# Substitutions in a minibinder against an OmpR-like protein

The surface this binder covers, on an OmpR-like protein from Pseudonocardiaceae, is an exposed β-strand edge flanked by helices. The 65-residue minibinder pairs its first strand with that edge, lays its sheet against the target's N-terminal helix, and rests its own helix against the helix on the other side. All structures and binding outcomes here are computed, not measured.

Target: MNSGAEALNRHQHAHLVLLDLNLSDLDGIEVCREIRASSDTPIIAITDRDTGVDGVLVLQAGADDCVVRPYAFRELTARIEAVVRRSRLGGETARAISRGPLYVDANTREVRLHDQQISLTRKEFDFLHLLASQPETVFSRRQIIAKVWDDVVPTSSRTIDTHVSNLRSKLGASRWIVTVRGVGFRLGGV

Starting binder: SHHRPPGYDPFGLELRFDGRTGKFYVILFMFNPATKAVLEDEYVADTLEEAWRIIRRLVRRFFHR

Predicted complex (target, then binder):
């Protein structure tokens, strides 16, 4: 029984595990195997050049990356940052969203539908991105104004309706933006 | 500075985000070879930047030699 693996497995929702394989009496290879058997959590392992576990064995056991001592502090932190960046941590901002054939990337401001790029204005993009980020949420007109048009600037109901019409036209189907009568709008689709 | 109970060696570190609380959790794992016990030390952060500072501090203190 490996109590280190049991402790880490209780935290199956982790977005990163850093594991030092050079501990006395703790089988770090088996810890990696046990974590991987129960999750796809990113694992960065640390080992020693002369006395540590072979990096190939660590990767075969399921680690995503292996850092060998001696290393520069910034080398390890850069690897941790890269892993965290790929795990979509960072609060409410999504890097890229896929909803069936619809792809929305907030970093590049790119939209594709069926692998065809769609050209949107800044506000059209922000509106679509809001809906796609929480597809089960029906956003009220007030919420849309606050999140897309900034609370400080008054925006009419007609402006929102025009953007909905433009989005439906540019996406090629009205079903992508669903009007929930008396409530607001949500993402639709296939 | 962080407390290290006698006989316990750090061996791992986790980062979690809990969408319900909106908070980040950094957990330091320590192992006692004599008793085979595991101890967890939890740190809470309101932002990813704060969680980063905790991670960097723990890595420098316990995993960089």
């Amino acid at each position: 029984m490996n109590s280190g693996a049991e402790a880490l497995n209780r935290h199956q929702h982790a977005h990163l595990v850093l594991l030092d394989l050079n501990l006395s009496d703790l089988d770090g290879i088996e810890v990696c195997r046990e974590i991987r058997a129960s999750s796809d959590t990113p694992i960065i392992a640390i080992t020693d050049r002369d006395t540590g576990v072979d990096g190939v064995l660590v990767l075969q056991a399921g680690a995503d990356d292996c850092v060998v001592r001696p290393y520069a502090f910034r080398e390890l932190t850069a690897r941790i940052e890269a892993v965290v960046r790929r795990s979509r941590l960072g609060g409410e901002t999504a890097r890229a969203i896929s909803r069936g054939p619809l792809y929305v990337d907030a970093n590049t401001r790119e939209v594709r539908l069926h692998d065809q790029q769609i050209s949107l204005t800044r506000k059209e993009f922000d509106f679509l991105h809001l809906l796609a980020s929480q597809p089960e949420t029906v956003f009220s007109r007030r919420q849309i104004i606050a999140k897309v048009w900034d609370d400080v600037v008054p925006t009419s109901s007609r402006t929102i309706d025009t953007h909905v019409s433009n989005l439906r036209s540019k996406l090629g189907a009205s079903r992508w933006i669903v009007t929930v009568r008396g409530v607001g709008f949500r993402l639709g689709g296939v | 500075s962080h407390h290290r109970p006698p006989g316990y060696d750090p061996f791992g570190l986790e980062l979690r985000f809990d969408g319900r609380t909106g908070k980040f959790y950094v957990i330091l794992f320590m192992f006692n070879p004599a008793t085979k016990a595991v101890l967890e030390d939890e740190y809470v952060a309101d932002t990813l930047e704060e969680a980063w500072r905790i991670i960097r501090r723990l890595v420098r203190r316990f995993f960089h030699r």

Every substitution is in the binder, and each variant is built from and compared with the running best.

## L15M

L15M yields a binder predicted to be equivalent to the starting design. Methionine keeps this first-strand position's backbone hydrogen bonds to target His15 and Leu16 and still touches Val84, though it loses Leu89. Another flexible hydrophobe apparently serves, but Leu15 stays.

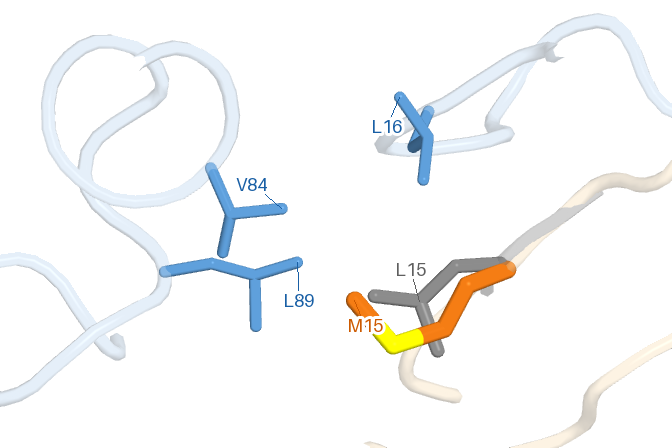
L15M near target Leu16, Val84 and Leu89, with the old side chain gray, the new one orange and target residues blue. Here and below, any dashes link polar atoms that lie close in one sampled model; some don't hold up in repeat predictions, and the text doesn't count them.

## L13Y

The L13Y variant is predicted to bind far less strongly. Binder Leu13 pairs with the backbone of target Leu18 and lies against its side chain. The variant cannot be placed reliably, and I suspect tyrosine is too bulky for the middle of the strand pairing.

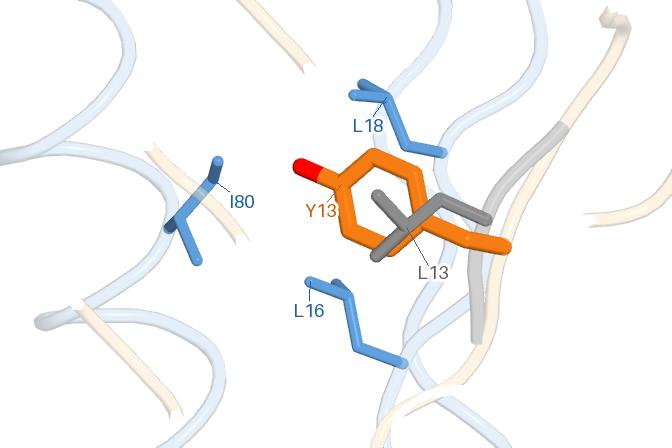
L13Y near target Leu16, Leu18 and Ile80.

## L15D/R60K

Against the running best, L15D/R60K lowers predicted affinity. Asp15 keeps the strand pairing but trades hydrophobic contact with target Val84 and Leu89 for a salt bridge to Arg88. On the binder's helix, Lys60 meets target Phe73 as arginine did. The charge at 15 is the likelier cost, though it is not isolated.

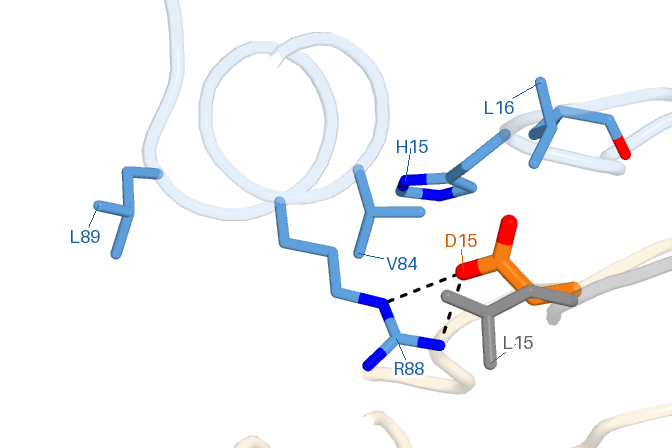
L15D near target Val84, Arg88 and Leu89.

## F11H/R60E

The F11H/R60E complex is predicted to hold together far less tightly, and has no dependable pose. Binder Phe11 normally sits among target Gly4, Leu19 and Leu26, a nonpolar site that may suit histidine poorly. Glu60 also reverses a charge beside target Phe73, so either could be responsible.

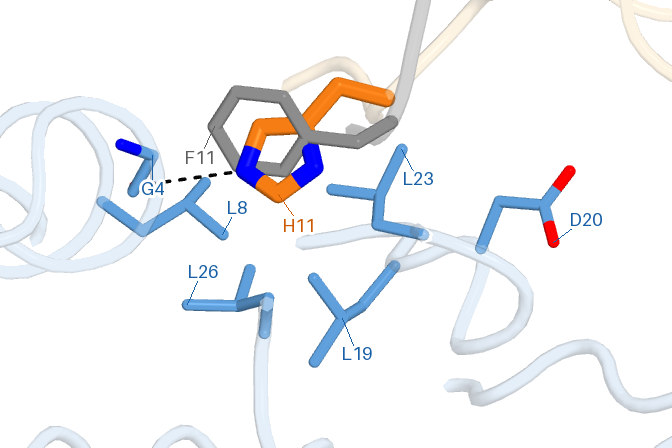
F11H near target Gly4, Leu19 and Leu26.

## L48N/R56L

L48N/R56L gives a binder modelled as equivalent to the running best, and is not kept. On the binder's helix, Asn48 gives up leucine's contact with target Val84, while Leu56 touches Thr77 in place of arginine's salt bridge to Glu81. Neither original interaction looks essential.

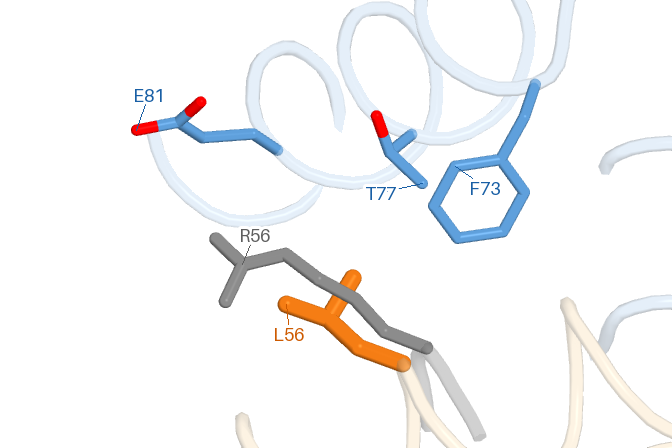
R56L near target Phe73, Thr77 and Glu81.

## F11Y/F29N

The F11Y/F29N variant is expected to bind about as strongly, so the starting design stands. Tyr11 keeps target Leu19 and Leu26, adds Leu8 and hydrogen-bonds to the Gly4 backbone. On the second strand, Phe29 covered target Ala7, Leu8 and His11, whereas asparagine only grazes Leu8. A gain may be offsetting a loss.

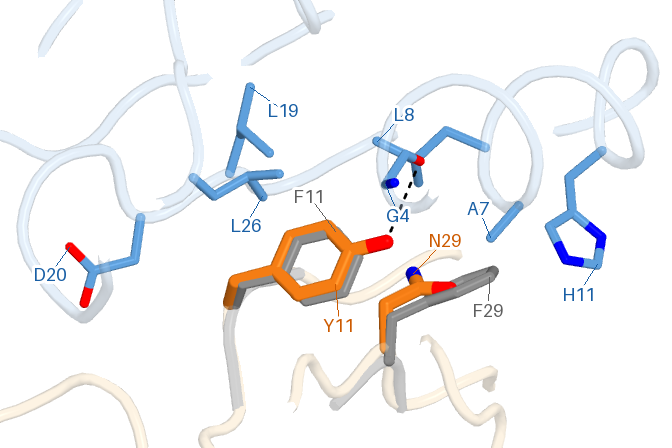
F11Y/F29N near target Gly4, Ala7, Leu8 and His11.

## F63H/H64V

F63H/H64V sharply lowers predicted affinity, leaving no trustworthy pose. At the end of the binder's helix, Phe63 rests against target Leu18 and Asp20, while His64 meets Tyr71 and Phe73 and hydrogen-bonds to the Tyr71 backbone. Together the substitutions plausibly loosen this aromatic cluster.

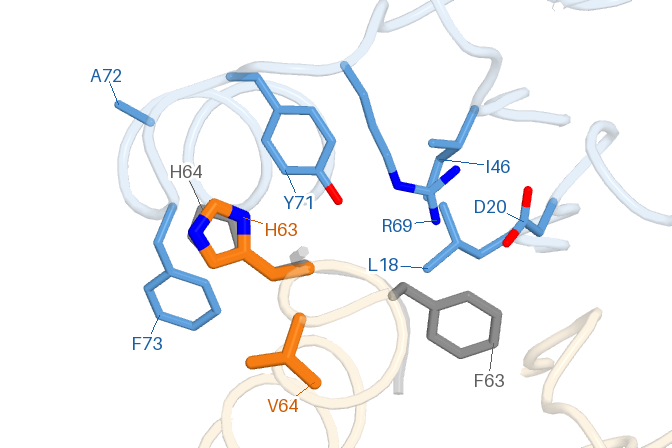
F63H/H64V near target Leu18, Asp20, Tyr71 and Phe73.

## L13N/L15N

The L13N/L15N complex is expected to be far looser than that of the running best, and no convincing arrangement emerges. These leucines cover target Leu18, Val84 and Leu89. Asparagine is polar and favors strands less, so it may undermine both packing and backbone pairing.

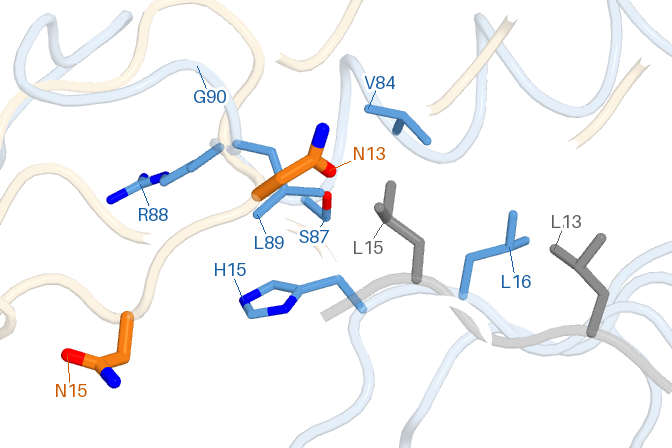
L13N/L15N near target His15, Leu16, Val84 and Leu89.

## F11P/F31M

F11P/F31M yields a much looser binder in the prediction, without a settled pose. Proline lacks an amide hydrogen, which probably disrupts the backbone pairing of position 11 with target Asp20. Both phenylalanines also touched target Leu26, so the second-strand methionine may contribute.

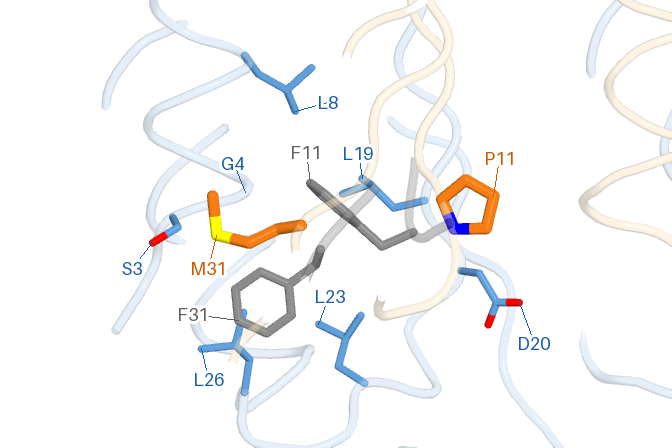
F11P/F31M near target Leu19, Asp20 and Leu26.

## P10S/E40F

The P10S/E40F variant is computed to bind far less strongly, and its placement is uncertain. Binder Pro10 only brushes target Leu23, but Glu40, on the third strand, forms a salt bridge with Arg10 and a hydrogen bond with His11. Phenylalanine can make neither, so it is my main suspect.

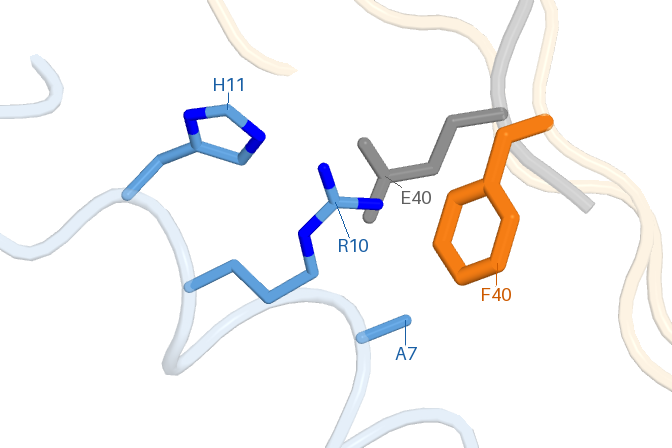
E40F near target Ala7, Arg10 and His11.

## G12A

G12A raises predicted affinity and becomes the running best. Glycine, within the pairing strand, scarcely reaches target Leu18 and Leu19, whereas alanine's methyl group nestles against Leu8 and Leu19. It likely fills a small hydrophobic gap and may also stiffen the strand.

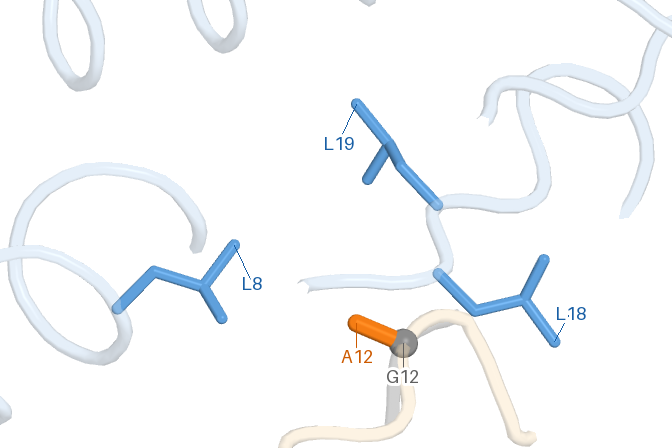
G12A near target Leu8, Leu18 and Leu19.

## P33K/H64I

The P33K/H64I complex is predicted to be about as tight as the running best, and is set aside. In a binder loop, Lys33 keeps target Asp25 and adds Ser24. Ile64 meets Tyr71 and Phe73 as histidine did. This tolerance for an aliphatic residue points tentatively to F63H as the earlier problem.

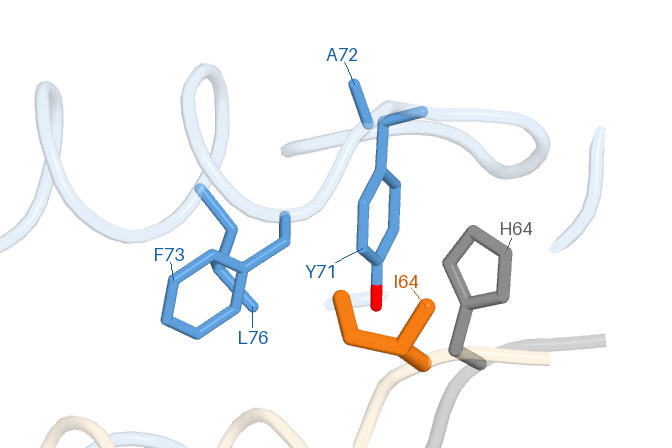
H64I near target Tyr71 and Phe73.

## F17R/W52F

F17R/W52F yields a tighter predicted binder, and both substitutions are carried forward. At the first strand's end, position 17 loses a backbone hydrogen bond to target His15, and arginine makes only glancing contact. On the helix, Trp52 touched target Thr77, Ile80 and Glu81, while phenylalanine lies against Glu81, Val84 and Arg85. Binder Glu49 gains a salt bridge to Arg85. The helix may seat better, but neither substitution can claim the gain alone.

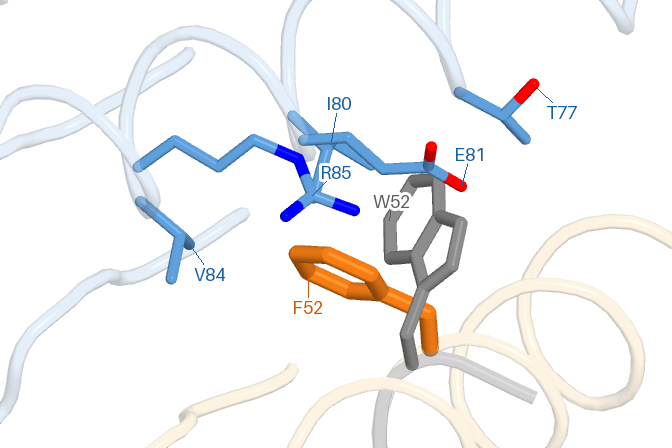
W52F near target Ile80, Glu81, Val84 and Arg85.

## E14V/M30W

The E14V/M30W variant is predicted to bind more strongly and becomes the running best. Glu14 lay against target His11 and Ala14, whereas valine, a good strand former, meets Val17. Binder Phe11 gains target Leu8, and binder Lys36 forms a salt bridge with Asp25. Position 30 has no lasting target contact before or after, so any contribution from tryptophan is presumably indirect.

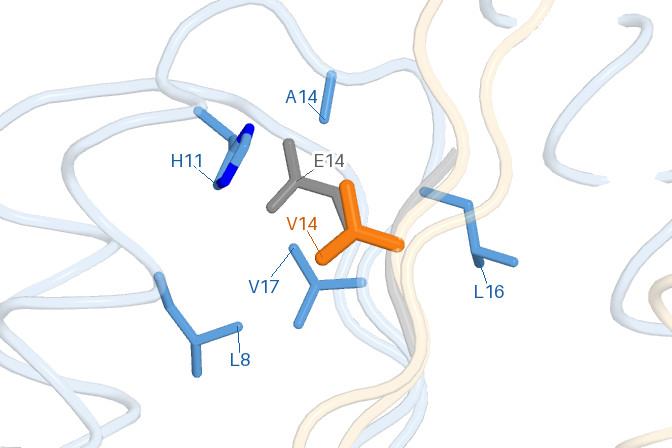
E14V near target His11, Ala14 and Val17.

## R56H

R56H leaves predicted affinity at about baseline and is not adopted. Histidine keeps target Thr77, loses Phe73 and replaces the Glu81 salt bridge with a hydrogen bond. As with leucine here, a positive charge seems optional.

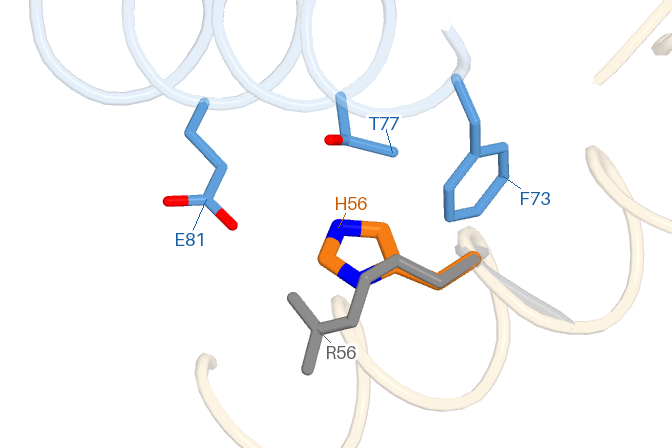
R56H near target Phe73, Thr77 and Glu81.

## P10A

The P10A complex is modelled as about equally tight, so proline stays. Both side chains only skim target Asp20 and Leu23. That indifference fits E40F being the costly half of the earlier pair, although serine was never tried alone.

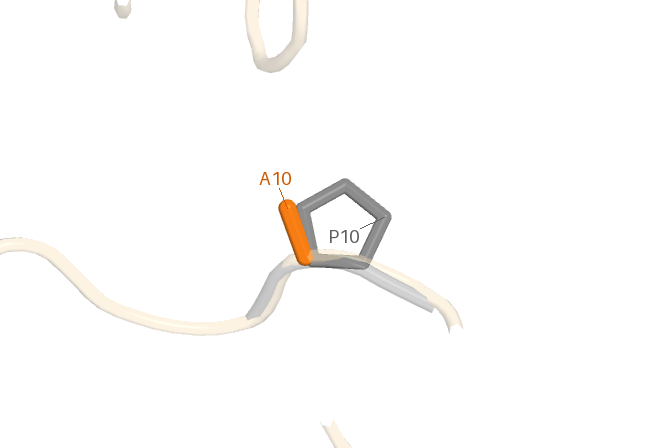
P10A, with no target residue close enough to be drawn.

## R16H/F29H

R16H/F29H gives a looser binder in the model. Binder His16 touches target Ala14 as arginine did. His29 keeps target Ala7 and Leu8 but loses His11, and binder Glu40 loses its hydrogen bond to that same residue. Weaker contact around His11 may matter, but asparagine at 29 was tolerated alongside F11Y, so the cause remains open.

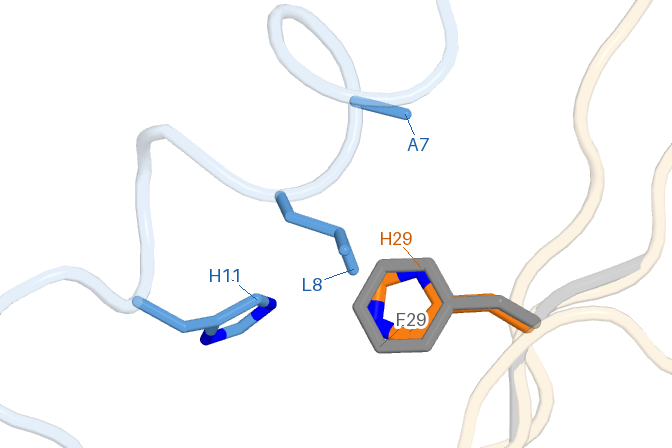
F29H near target Ala7, Leu8 and His11.

## R60Y

The R60Y variant is expected to bind about as strongly, and is not retained. Tyrosine leans on target Phe73 as arginine does, while binder His64 loses its hydrogen bond to the Tyr71 backbone. The extra ring brings no evident benefit.

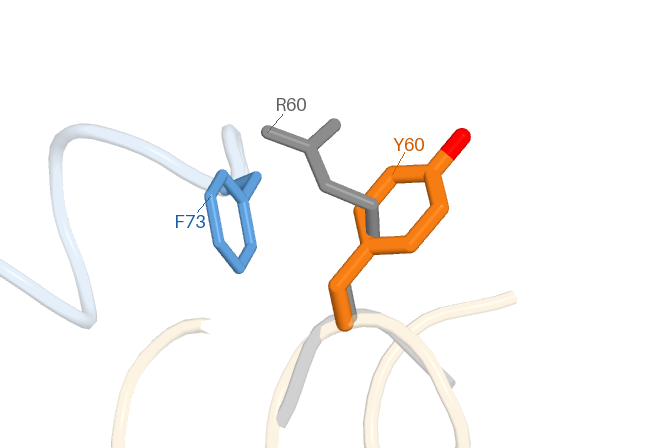
R60Y beside target Phe73.

## The final design

The best design combines G12A, F17R/W52F and E14V/M30W. It is predicted to bind far better than the starting design, with a confidently modelled interface.

Final binder: SHHRPPGYDPFALVLRRDGRTGKFYVILFWFNPATKAVLEDEYVADTLEEAFRIIRRLVRRFFHR

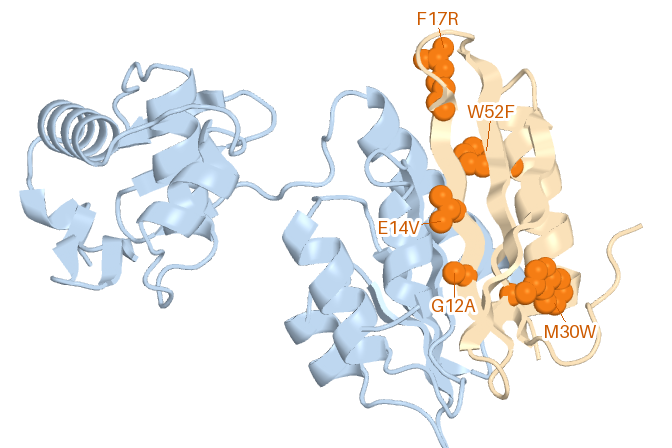
The final complex, with the target pale blue, the binder pale orange and the side chains that differ from the start as orange spheres.

## What this target wants

The predictions favor a largely hydrophobic binder strand paired with the target's edge from His15 to Asp20. That means phenylalanine or perhaps tyrosine at 11, alanine at 12 against target Leu8, leucine at 13 over Leu18, and leucine or methionine at 15 beside Val84. Valine at 14 fits too, though its benefit is seen only together with Trp30.

On the flanks, they favor keeping binder Phe29 and Glu40 against the target's N-terminal helix, and Phe63 near target Asp20 and Ile46. Phe52, introduced with Arg17, suits the surface at target Glu81 and Val84. Binder positions 10, 33, 48, 56, 60 and 64 each accept some change without predicted gain.

The changes to avoid are tyrosine at 13 and, on the less certain evidence of paired substitutions, proline or histidine at 11, asparagine at 13 and 15, aspartate at 15, histidine at 63, and loss of the carboxylate at 40.